# Designing an antibody Fv against the helical surface of TnpV

The target is TnpV, a protein from Bacillota, and the binder is an antibody Fv with a heavy chain (HC) and a light chain (LC).

Target sequence, TnpV: MMELTYTMQGDYLIPDLALQEEEIHIGKYGMLRRTFLKNHRKGTYASLMMSGKLNSHLMEIDRIAKERIETITTKLLENNPAPDKAIDPMGWTGHMNNLRHSAEESVLTELVYS

Starting binder sequence, HC then LC: VH: EVQLQESGPSLVKPSQTLSLTCSVTGDSLFGFYQSWIRKFPGNKLEYMGYIFLGGTTNYHPSLKSRISITRDTSKNQHYLQLSSVTTEDTATYYCANLLDGYWGEGTLVTVSA VL: DIVLTQSPATLSVTPGDSVSLSCRASQSVGYALHWYQQKSHESPRLLIKYASILESGIPSRFSGSGSGTDFTLSINSVETEDFGMYFCQQSRSSLYTFGGGTKLEIK

A model of the two together, with the target as the first chain:
């Protein structure tokens, strides 16, 4: 028989197994959104919890954020080509990481932390 | 095709509340993000604030005590209320979705006795 | 607030000239800098997003460059329809700000 353990989430105790499943379903940006709402938008967080809409909201933010990051990164690469991967693989990796991190920073501000 | 249209009175007296409606038609990829911007005489643009997915809002600090942005998703409308207006609030008011790049046509609101 | 400073305030040119408009941010905005055109009695029109990405339907004579704090909008061979106001806008901060604008006018 599996023992249930609990973590405090805001003013609520939530089973740790349920928290693991939420992390799998809502994704990286969904989790960041949840933390943001809990800390900086407490009224909205409580309202989404009480209406049962929190998980669907977090999943939608995660999906939209991932799509927007991919779109921005792709477009930035078209306008800022990377070094040839075969000739300079470390330069290629650094360039791609820089573009993706820049797109991620924009999307965090524009969507996740709004 | 997405269209945004502002509506409301074009003349408001000082100390009253300015109330505007933005009506949105068409499919928008980021329709959950709605904002208000105003353009003063002299071509200065001011981002006033937004309402976002889940109902979160954020307002320009200089307007925080006087502004409210709300919405009715069943009507595809969002609303701007700016209280205690003065002649310095005379501007062209736009609703916009800056994530998609859509702007309404704008409506001139004059605050005059 | 992130202050965007545009220069010059006014740029007088003849159709066919190539021009560059500057936008400088008070702190780094990464690539989160966007360019708009606004003609008299019209709504702003998005030209360039994320410093260099040309918006669909915008002529290829428009291009953008820069990152961090220094950005440039370039118009290769200005046409008569290009005259009007140009402004930059940042989205790095959750409360967006706009530059003061550059007026592009016929010489």
């Amino acid at each position: 028989m599996m023992e249930l353990t609990y973590t405090m989430q805001g003013d609520y105790l939530i089973p740790d197994l349920a928290l693991q499943e939420e992390e799998i379903h809502i994704g990286k940006y969904g989790m960041l959104r949840r933390t943001f709402l809990k800390n900086h938008r407490k009224g909205t967080y409580a309202s989404l919890m009480m209406s049962g809409k929190l998980n669907s909201h977090l999943m939608e933010i995660d999906r939209i954020a991932k799509e927007r990051i991919e779109t921005i990164t792709t477009k930035l690469l078209e306008n800022n080509p990377a070094p040839d991967k075969a000739i300079d693989p470390m330069g290629w990796t650094g360039h791609m990481n820089n573009l993706r991190h820049s797109a991620e920073e924009s999307v965090l501000t524009e969507l996740v932390y709004s | 095709e997405v269209q945004l249209q502002e509506s409301g009175p074009s003349l408001v007296k000082p100390s009253q509340t300015l109330s505007l409606t933005c009506s949105v038609t068409g499919d928008s990829l980021f329709g959950f993000y709605q904002s208000w911007i105003r353009k003063f005489p002299g071509n200065k643009l001011e981002y006033m604030g937004y309402i976002f997915l889940g109902g979160t809002t954020n307002y320009h600090p200089s307007l925080k005590s006087r502004i409210s942005i709300t919405r009715d998703t069943s009507k595809n409308q969002h609303y701007l209320q700016l209280s205690s207006v003065t002649t310095e609030d005379t501007a062209t008011y736009y609703c916009a979705n800056l994530l998609d790049g859509y702007w309404g046509e704008g409506t001139l609101v004059t605050v005059s006795a | 607030d992130i202050v965007l400073t545009q220069s010059p305030a006014t740029l007088s040119v003849t159709p066919g000239d190539s021009v560059s408009l500057s936008c400088r941010a008070s702190q780094s905005v990464g690539y989160a800098l966007h360019w708009y055109q606004q003609k008299s009695h019209e709504s702003p029109r998005l030209l360039i997003k994320y410093a260099s990405i040309l918006e669909s339907g915008i002529p290829s004579r428009f291009s953008g460059s820069g990152s961090g704090t220094d950005f440039t909008l370039s118009i290769n061979s200005v046409e008569t329809e290009d005259f009007g106001m140009y402004f930059c806008q940042q989205s790095r901060s959750s409360l967006y700000t706009f530059g003061g604008g550059t007026k592009l006018e016929i010489k």

Residues are numbered sequentially along each chain shown. Both the complexes and the binding outcomes described here are computed from models, not measured at the bench.

The site is mostly helical and mixes greasy patches with charge. In the starting model, the HC covers target residues Arg33, Ile61, Leu111 and Ser114, largely through CDR-H2. The LC covers Arg68, Ile72, Leu76, Ser102 and Glu110. Each variant below is compared with the parent sequence, meaning the best design so far.

## 1. HC p.Thr56Ser / LC p.Ala32Asn

HC Thr56, in CDR-H2, hydrogen-bonds to target Arg33 and Ser114 and rests against Arg41 and Thr44. LC Ala32, in CDR-L1, only grazes target Ser106.

The pair is predicted to boost binding, so it becomes the parent sequence. HC Ser56 keeps every contact of the threonine. LC Asn32 adds hydrogen bonds to Ser106 and Thr109, probably because its polar side chain suits this polar patch. The two swaps are not tested apart.

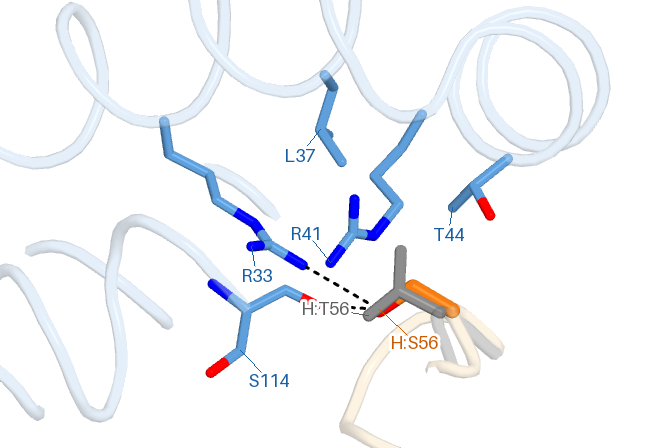
Close-up of HC p.Thr56Ser, with the old side chain gray, the new one orange and target residues Arg33, Arg41, Thr44 and Ser114 among those in blue. Here and below, any dashes link polar atoms that lie close in one sampled model; some don't hold up in repeat predictions, and the text doesn't count them.

## 2. LC p.Tyr31Phe / p.Tyr50Asp / p.Tyr96Ile

LC Tyr31 (CDR-L1) sits against target Ser102. LC Tyr50 (CDR-L2) hydrogen-bonds to Arg68 and Glu110 and covers Ile72 and Ser106. LC Tyr96 (CDR-L3) lightly brushes Glu110.

The modelled interface deteriorates severely, and the parent sequence stays. The model finds no reliable placement for this variant, so there are no new contacts to read. One plausible factor is Asp50, which brings negative charge near Glu110, but three swaps changed together.

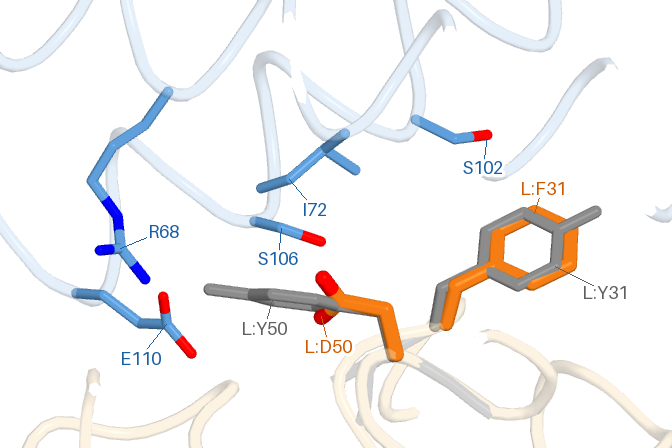
Close-up of LC p.Tyr50Asp and p.Tyr31Phe, laid onto the earlier design's pose, with target residues Arg68, Ile72, Ser102, Ser106 and Glu110.

## 3. HC p.Tyr50Asn / LC p.Arg92Glu

HC Tyr50 (CDR-H2) hydrogen-bonds to target Arg41 and Ser114 and also lies against Ser114. LC Arg92 (CDR-L3) forms a salt bridge with target Glu105.

This variant is predicted to diminish binding by a wide margin, and it is dropped. Again the binder cannot be placed with confidence. The LC swap replaces a positive charge with a negative one opposite Glu105, a likely source of repulsion, though the share of each swap is unknown.

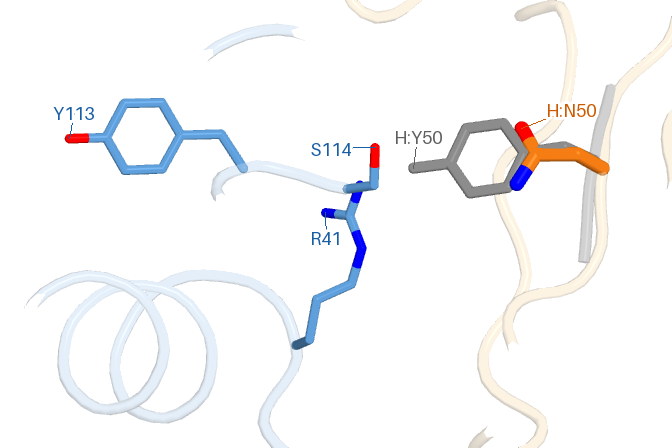
Close-up of HC p.Tyr50Asn, laid onto the earlier design's pose, with target residues Arg41, Tyr113 and Ser114.

## 4. LC p.Tyr31Leu / p.Asn32Ala

Both positions are in CDR-L1. Tyr31 packs against target Ser102, while Asn32 holds the hydrogen bonds to Ser106 and Thr109 described above.

The variant scores far below the parent sequence in the predictions, and the parent is kept. No dependable model of the complex emerges. Alanine cannot make the side-chain hydrogen bonds of asparagine, which may contribute, but this variant alone cannot separate the two positions.

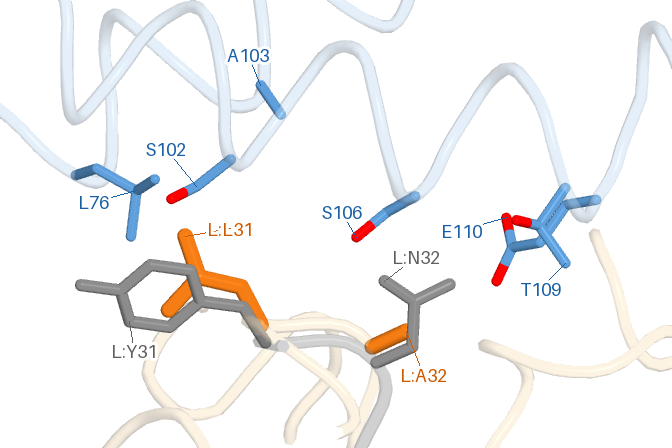
Close-up of LC p.Tyr31Leu and p.Asn32Ala, with target residues Leu76, Ser102, Ser106, Thr109 and Glu110 among those drawn.

## 5. LC p.Tyr31Leu

Here the CDR-L1 swap at position 31 is made alone, with Asn32 left in place. The tyrosine's contact is with target Ser102.

Predicted binding is worse, though not by as much as with Ala32 alongside, and the parent sequence stands. That difference suggests Asn32 is worth keeping. Leu31 moves to target Leu76, a sensible greasy pairing, but HC Phe52 loses its packing on Arg33, Ile61 and Leu111, which may outweigh it.

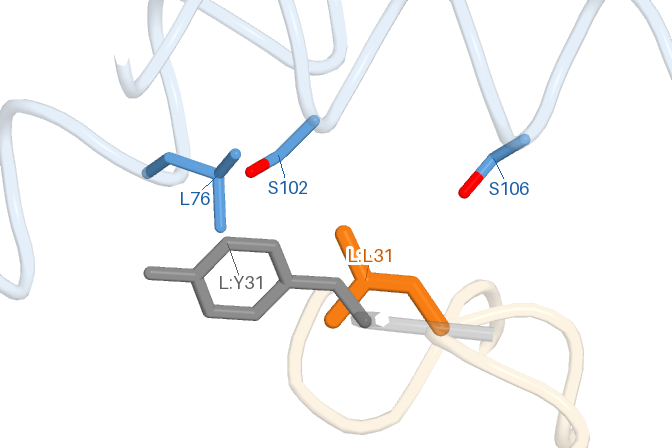
Close-up of LC p.Tyr31Leu, with target residues Leu76, Ser102 and Ser106.

## 6. HC p.Tyr33Lys / p.Gly54Asp / LC p.Ser94Asn

HC Tyr33 (CDR-H1) and LC Ser94 (CDR-L3) have no lasting contact with the target. HC Gly54 (CDR-H2) only skims Thr44, Leu48 and His57.

The modelled interface improves, and all three swaps are carried forward. HC Lys33 hydrogen-bonds to Glu110 and Ser114, HC Asp54 forms a salt bridge with Arg33, and LC Asn94 hydrogen-bonds to Tyr113. Putting polar and charged groups against matching partners probably helps, but no single swap can claim the gain.

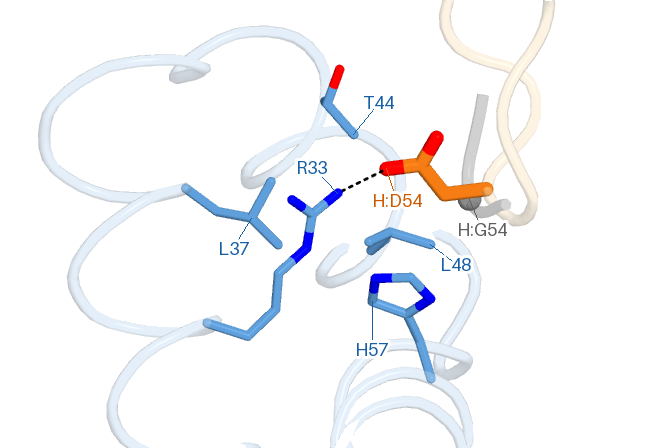
Close-up of HC p.Gly54Asp, with target residues Arg33, Leu37, Thr44, Leu48 and His57.

## 7. HC p.Phe32Asn / LC p.Tyr50His / p.Leu54Arg

HC Phe32 (CDR-H1) packs against target Ile64, Arg68 and Leu111. LC Tyr50 bridges Arg68 and Glu110 by hydrogen bonds, and LC Leu54, also in CDR-L2, barely reaches Asn79.

The combination is predicted to destabilize the complex, so the parent sequence is retained. HC Asn32 and LC Arg54 make no steady contact, and LC His50 keeps only Ile72. HC Phe30 gains packing on Glu60, Ile61 and Ile64, evidently not enough to compensate. Lost greasy surface and lost hydrogen bonds are both candidates.

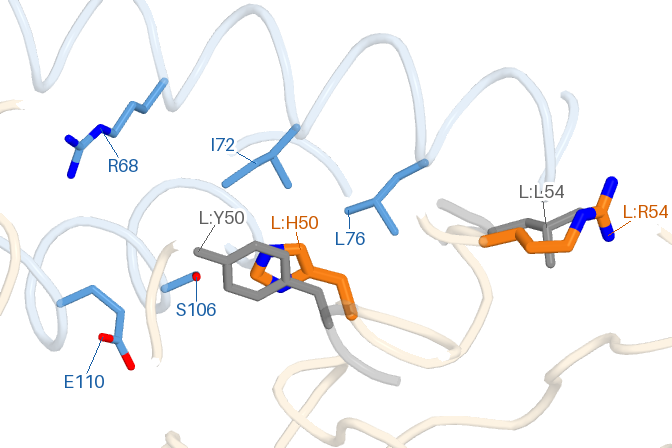
Close-up of LC p.Tyr50His and p.Leu54Arg, with target residues Arg68, Ile72, Leu76, Ser106 and Glu110.

## 8. HC p.Leu99Tyr / LC p.Asn32Thr / p.Ser91Lys

HC Leu99 (CDR-H3) and LC Ser91 (CDR-L3) both pack on target Glu110, and Ser91 hydrogen-bonds to it as well. LC Asn32 now hydrogen-bonds to Ser106, Thr109 and Glu110.

This trio ranks worse in predicted binding and is set aside. LC Lys91 does gain a salt bridge with Glu110, but LC Thr32 scarcely meets Ser106, HC Tyr99 shifts to Arg68, and HC Asp100 loses its salt bridge with Arg68. The new charge pair apparently does not repay the other losses.

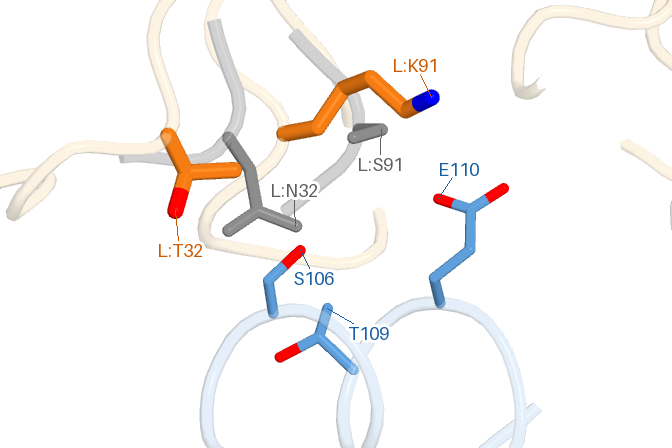
Close-up of LC p.Asn32Thr and p.Ser91Lys, with target residues Ser106, Thr109 and Glu110.

## 9. LC p.Lys49Asp

LC Lys49 is a framework residue lying near target Lys75, so two positive charges face each other.

Predicted binding is essentially unchanged, and the parent sequence remains. Asp49 makes no steady contact of its own, so reversing the charge does not create a salt bridge. Two hydrogen bonds elsewhere disappear, from LC Asn32 to Glu110 and from the LC Ser52 backbone to Asn79. Any relief of repulsion seems too small to show.

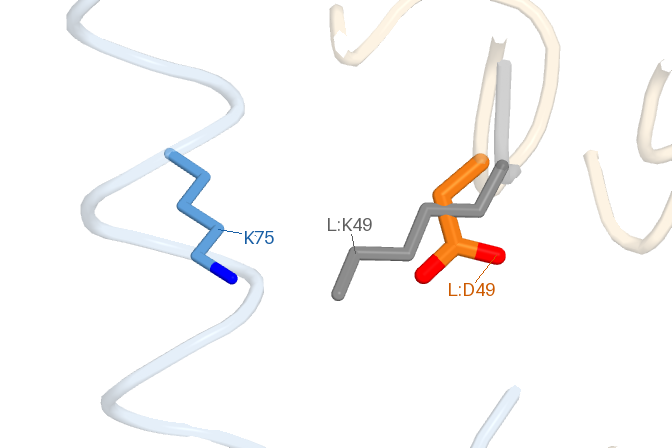
Close-up of LC p.Lys49Asp, with target residue Lys75.

## 10. HC p.Phe52Leu / p.Leu53Gly / LC p.Tyr50Phe

HC Phe52 (CDR-H2) covers target Arg33, Ile61, Leu111 and Ser114, and its neighbor Leu53 packs on Glu60. LC Tyr50 still holds Arg68 and Glu110.

The complex is predicted to be strongly destabilized, and the swaps are not kept. With no trustworthy placement, the contacts cannot explain the drop. All three swaps remove something, though: an aromatic ring, a whole side chain and a hydroxyl group.

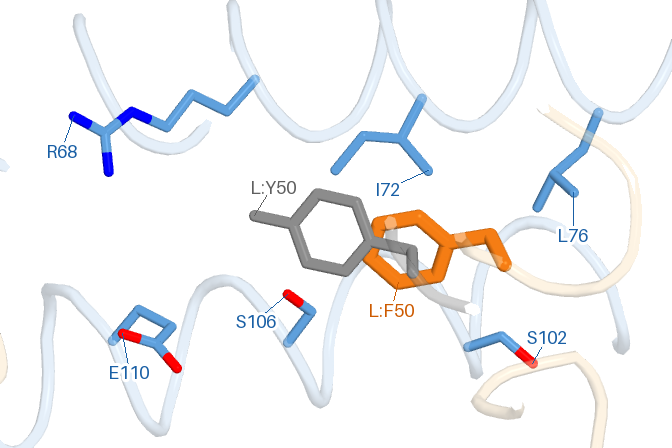
Close-up of LC p.Tyr50Phe, with target residues Arg68, Ile72, Ser106 and Glu110 among those drawn.

## 11. HC p.Leu53Ser / LC p.Ser91Trp

HC Leu53 packs on target Glu60. LC Ser91 both hydrogen-bonds to and packs on Glu110.

The variant scores below the parent sequence, which stays in place. LC Trp91 preserves both kinds of contact with Glu110, yet LC Asn32 loses hydrogen bonds to Ser106 and Thr109. HC Ser53 only skims His57. Serine's small size may explain the lost packing at position 53, but the pair is not separated.

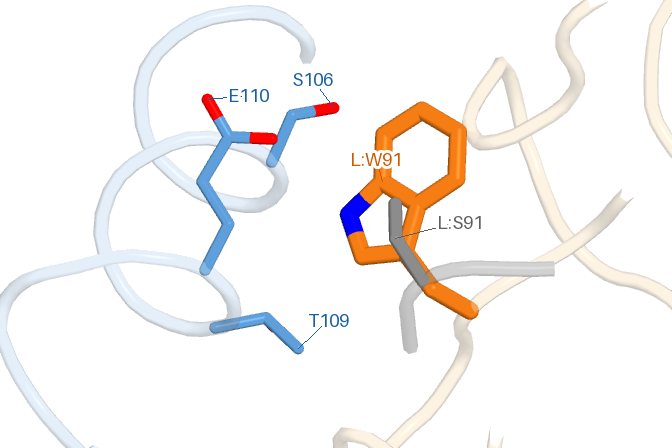
Close-up of LC p.Ser91Trp, with target residues Ser106, Thr109 and Glu110.

## 12. LC p.Tyr31Leu

This repeats the swap of the fifth variant, now on a parent sequence carrying HC Lys33, HC Asp54 and LC Asn94. Tyr31 again packs on target Ser102.

This time it is predicted to boost binding, and Leu31 joins the parent sequence. As before, it packs on target Leu76, a match of two nonpolar side chains. Here HC Phe52 keeps its contacts, and the HC Leu99 backbone gains a hydrogen bond to Arg68. The value of the swap thus appears to depend on its surroundings.

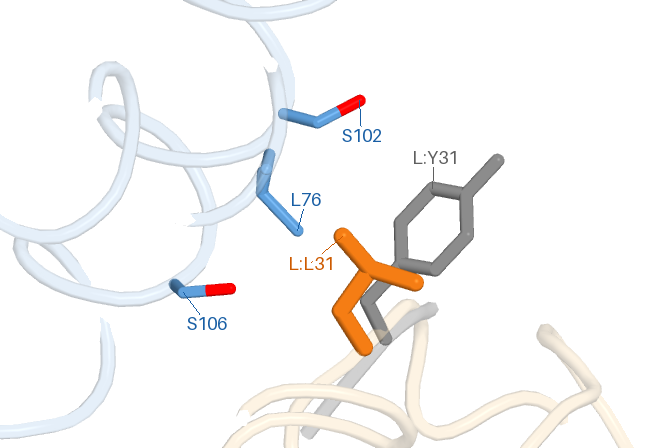
Close-up of LC p.Tyr31Leu in the later parent sequence, with target residues Leu76, Ser102 and Ser106.

## 13. HC p.Leu29Val / p.Phe52Tyr / LC p.Ile53Tyr

HC Leu29 (CDR-H1) barely meets target Glu60. HC Phe52 spans Arg33, Ile61, Leu111 and Ser114. LC Ile53 (CDR-L2) packs on Ile72, Lys75 and Leu76.

The modelled interface deteriorates, leaving the parent sequence unchanged. HC Tyr52 gains a hydrogen bond to Leu111 but gives up Arg33 and Ile61. LC Tyr53 reaches Thr71 but loses Leu76. The added polarity may suit these greasy contacts less well, although the swaps are only seen together.

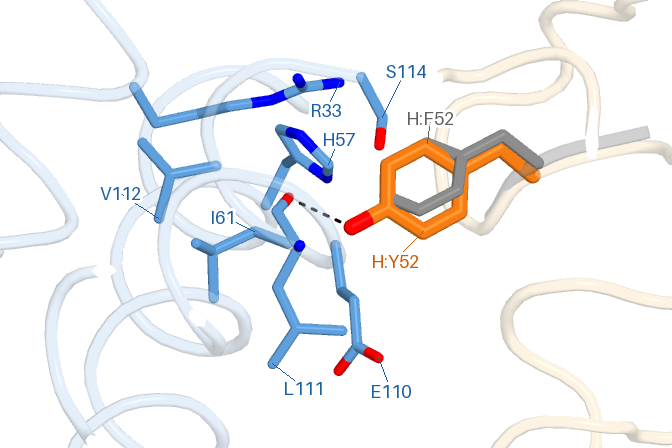
Close-up of HC p.Phe52Tyr, with target residues Arg33, Ile61, Leu111 and Ser114 among those drawn.

## 14. HC p.Asp54Asn / LC p.Ser52Gln

HC Asp54 holds the salt bridge with target Arg33 and packs on Thr44 and His57. LC Ser52 (CDR-L2) hydrogen-bonds to Asn79 through its backbone.

Predicted binding holds level, so the parent sequence is not replaced. HC Asn54 loses the salt bridge and keeps only His57. LC Gln52 adds packing on Leu76 and side-chain hydrogen bonds to Asn79 and Asn80. The longer glutamine may offset the lost charge pair, or neither change may matter much.

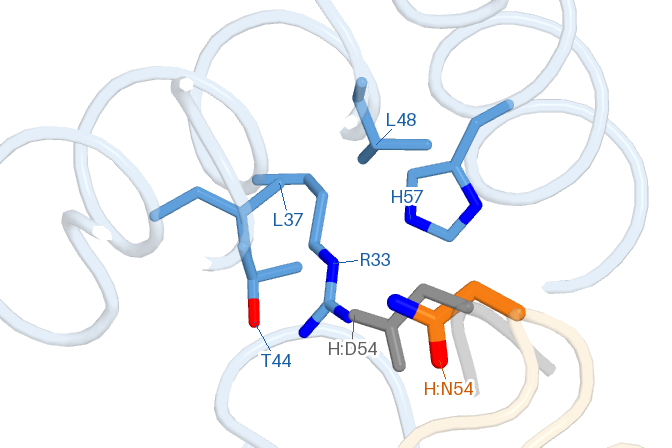
Close-up of HC p.Asp54Asn, with target residues Arg33, Leu37, Thr44, Leu48 and His57.

## 15. LC p.Asn32Tyr / p.Ser91Asn

LC Asn32 hydrogen-bonds to target Ser106 and Thr109, and LC Ser91 to Glu110, which it also packs against.

The variant ranks much worse in predicted binding, and both swaps are discarded. No credible arrangement of the complex is found. Tyrosine is far bulkier than asparagine and may not fit where Asn32 sits, but Asn91 could share the blame.

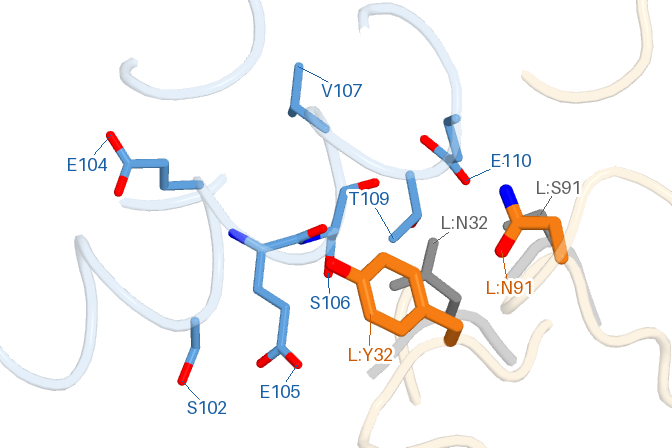
Close-up of LC p.Asn32Tyr and p.Ser91Asn, laid onto the earlier design's pose, with target residues Ser102, Glu105, Ser106, Thr109 and Glu110 among those drawn.

## 16. LC p.Ile53Met

LC Ile53 packs on target Ile72, Lys75 and Leu76, and here it changes alone.

The swap is predicted to diminish binding, and isoleucine stays. Met53 keeps Ile72 and Lys75 but loses Leu76, and the LC Ser52 backbone loses its hydrogen bond to Asn79. HC Leu53 picks up Ile61. Since both side chains are nonpolar, shape probably matters here more than greasiness.

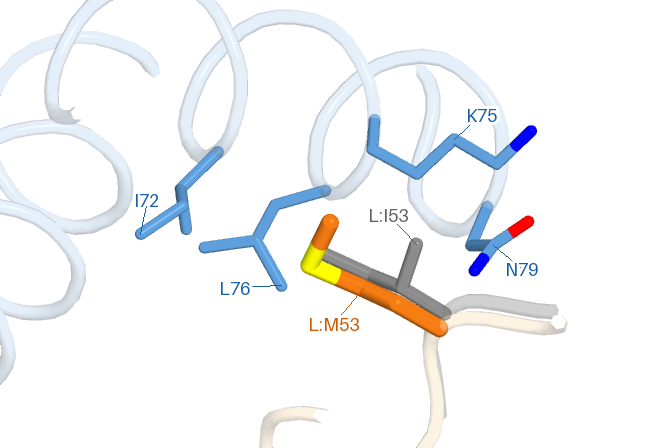
Close-up of LC p.Ile53Met, with target residues Ile72, Lys75, Leu76 and Asn79.

## The final design

The best design overall is the twelfth variant, predicted to bind far better than the start. It carries HC p.Tyr33Lys / p.Gly54Asp / p.Thr56Ser and LC p.Tyr31Leu / p.Ala32Asn / p.Ser94Asn.

Final binder sequence, HC then LC: VH: EVQLQESGPSLVKPSQTLSLTCSVTGDSLFGFKQSWIRKFPGNKLEYMGYIFLDGSTNYHPSLKSRISITRDTSKNQHYLQLSSVTTEDTATYYCANLLDGYWGEGTLVTVSA VL: DIVLTQSPATLSVTPGDSVSLSCRASQSVGLNLHWYQQKSHESPRLLIKYASILESGIPSRFSGSGSGTDFTLSINSVETEDFGMYFCQQSRSNLYTFGGGTKLEIK

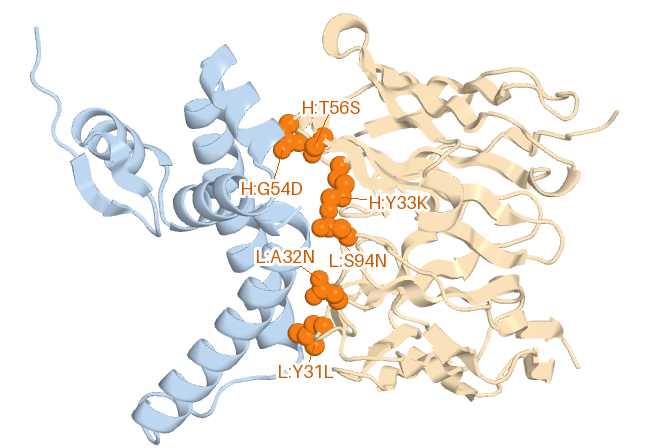
The whole final complex, with the target pale blue, the binder pale orange and the side chains that differ from the start shown as orange spheres.

## What this target wants from a binder

The predictions favor a greasy HC contact around target Ile61, Ile64 and Leu111. Phe32, Phe52 and Leu53 supply it, and every variant replacing one of them scores lower, though always alongside other swaps.

On the LC, they favor Asn32 facing Ser106 and Thr109. Alanine, threonine and tyrosine all accompany losses there, and the comparison of variants 4 and 5 gives the clearest support. Tyr50, between Arg68 and Glu110, seems to need both its ring and its hydroxyl: aspartate, histidine and phenylalanine each appear only in losing combinations. Ser91 likewise has no successful replacement, but none was tried alone.

Next to target Leu76, a compact nonpolar side chain looks best. Ile53 beats methionine in a direct test, while Leu31 helps only in the later parent sequence.

Charge deserves care. Arg92 suits Glu105, and acidic swaps near Glu105 or Glu110 are best avoided. Asp54 pairs with Arg33, but its salt bridge may be dispensable, and changing Lys49 near Lys75 gains nothing. The broader lesson is to retest a promising swap when its surroundings change.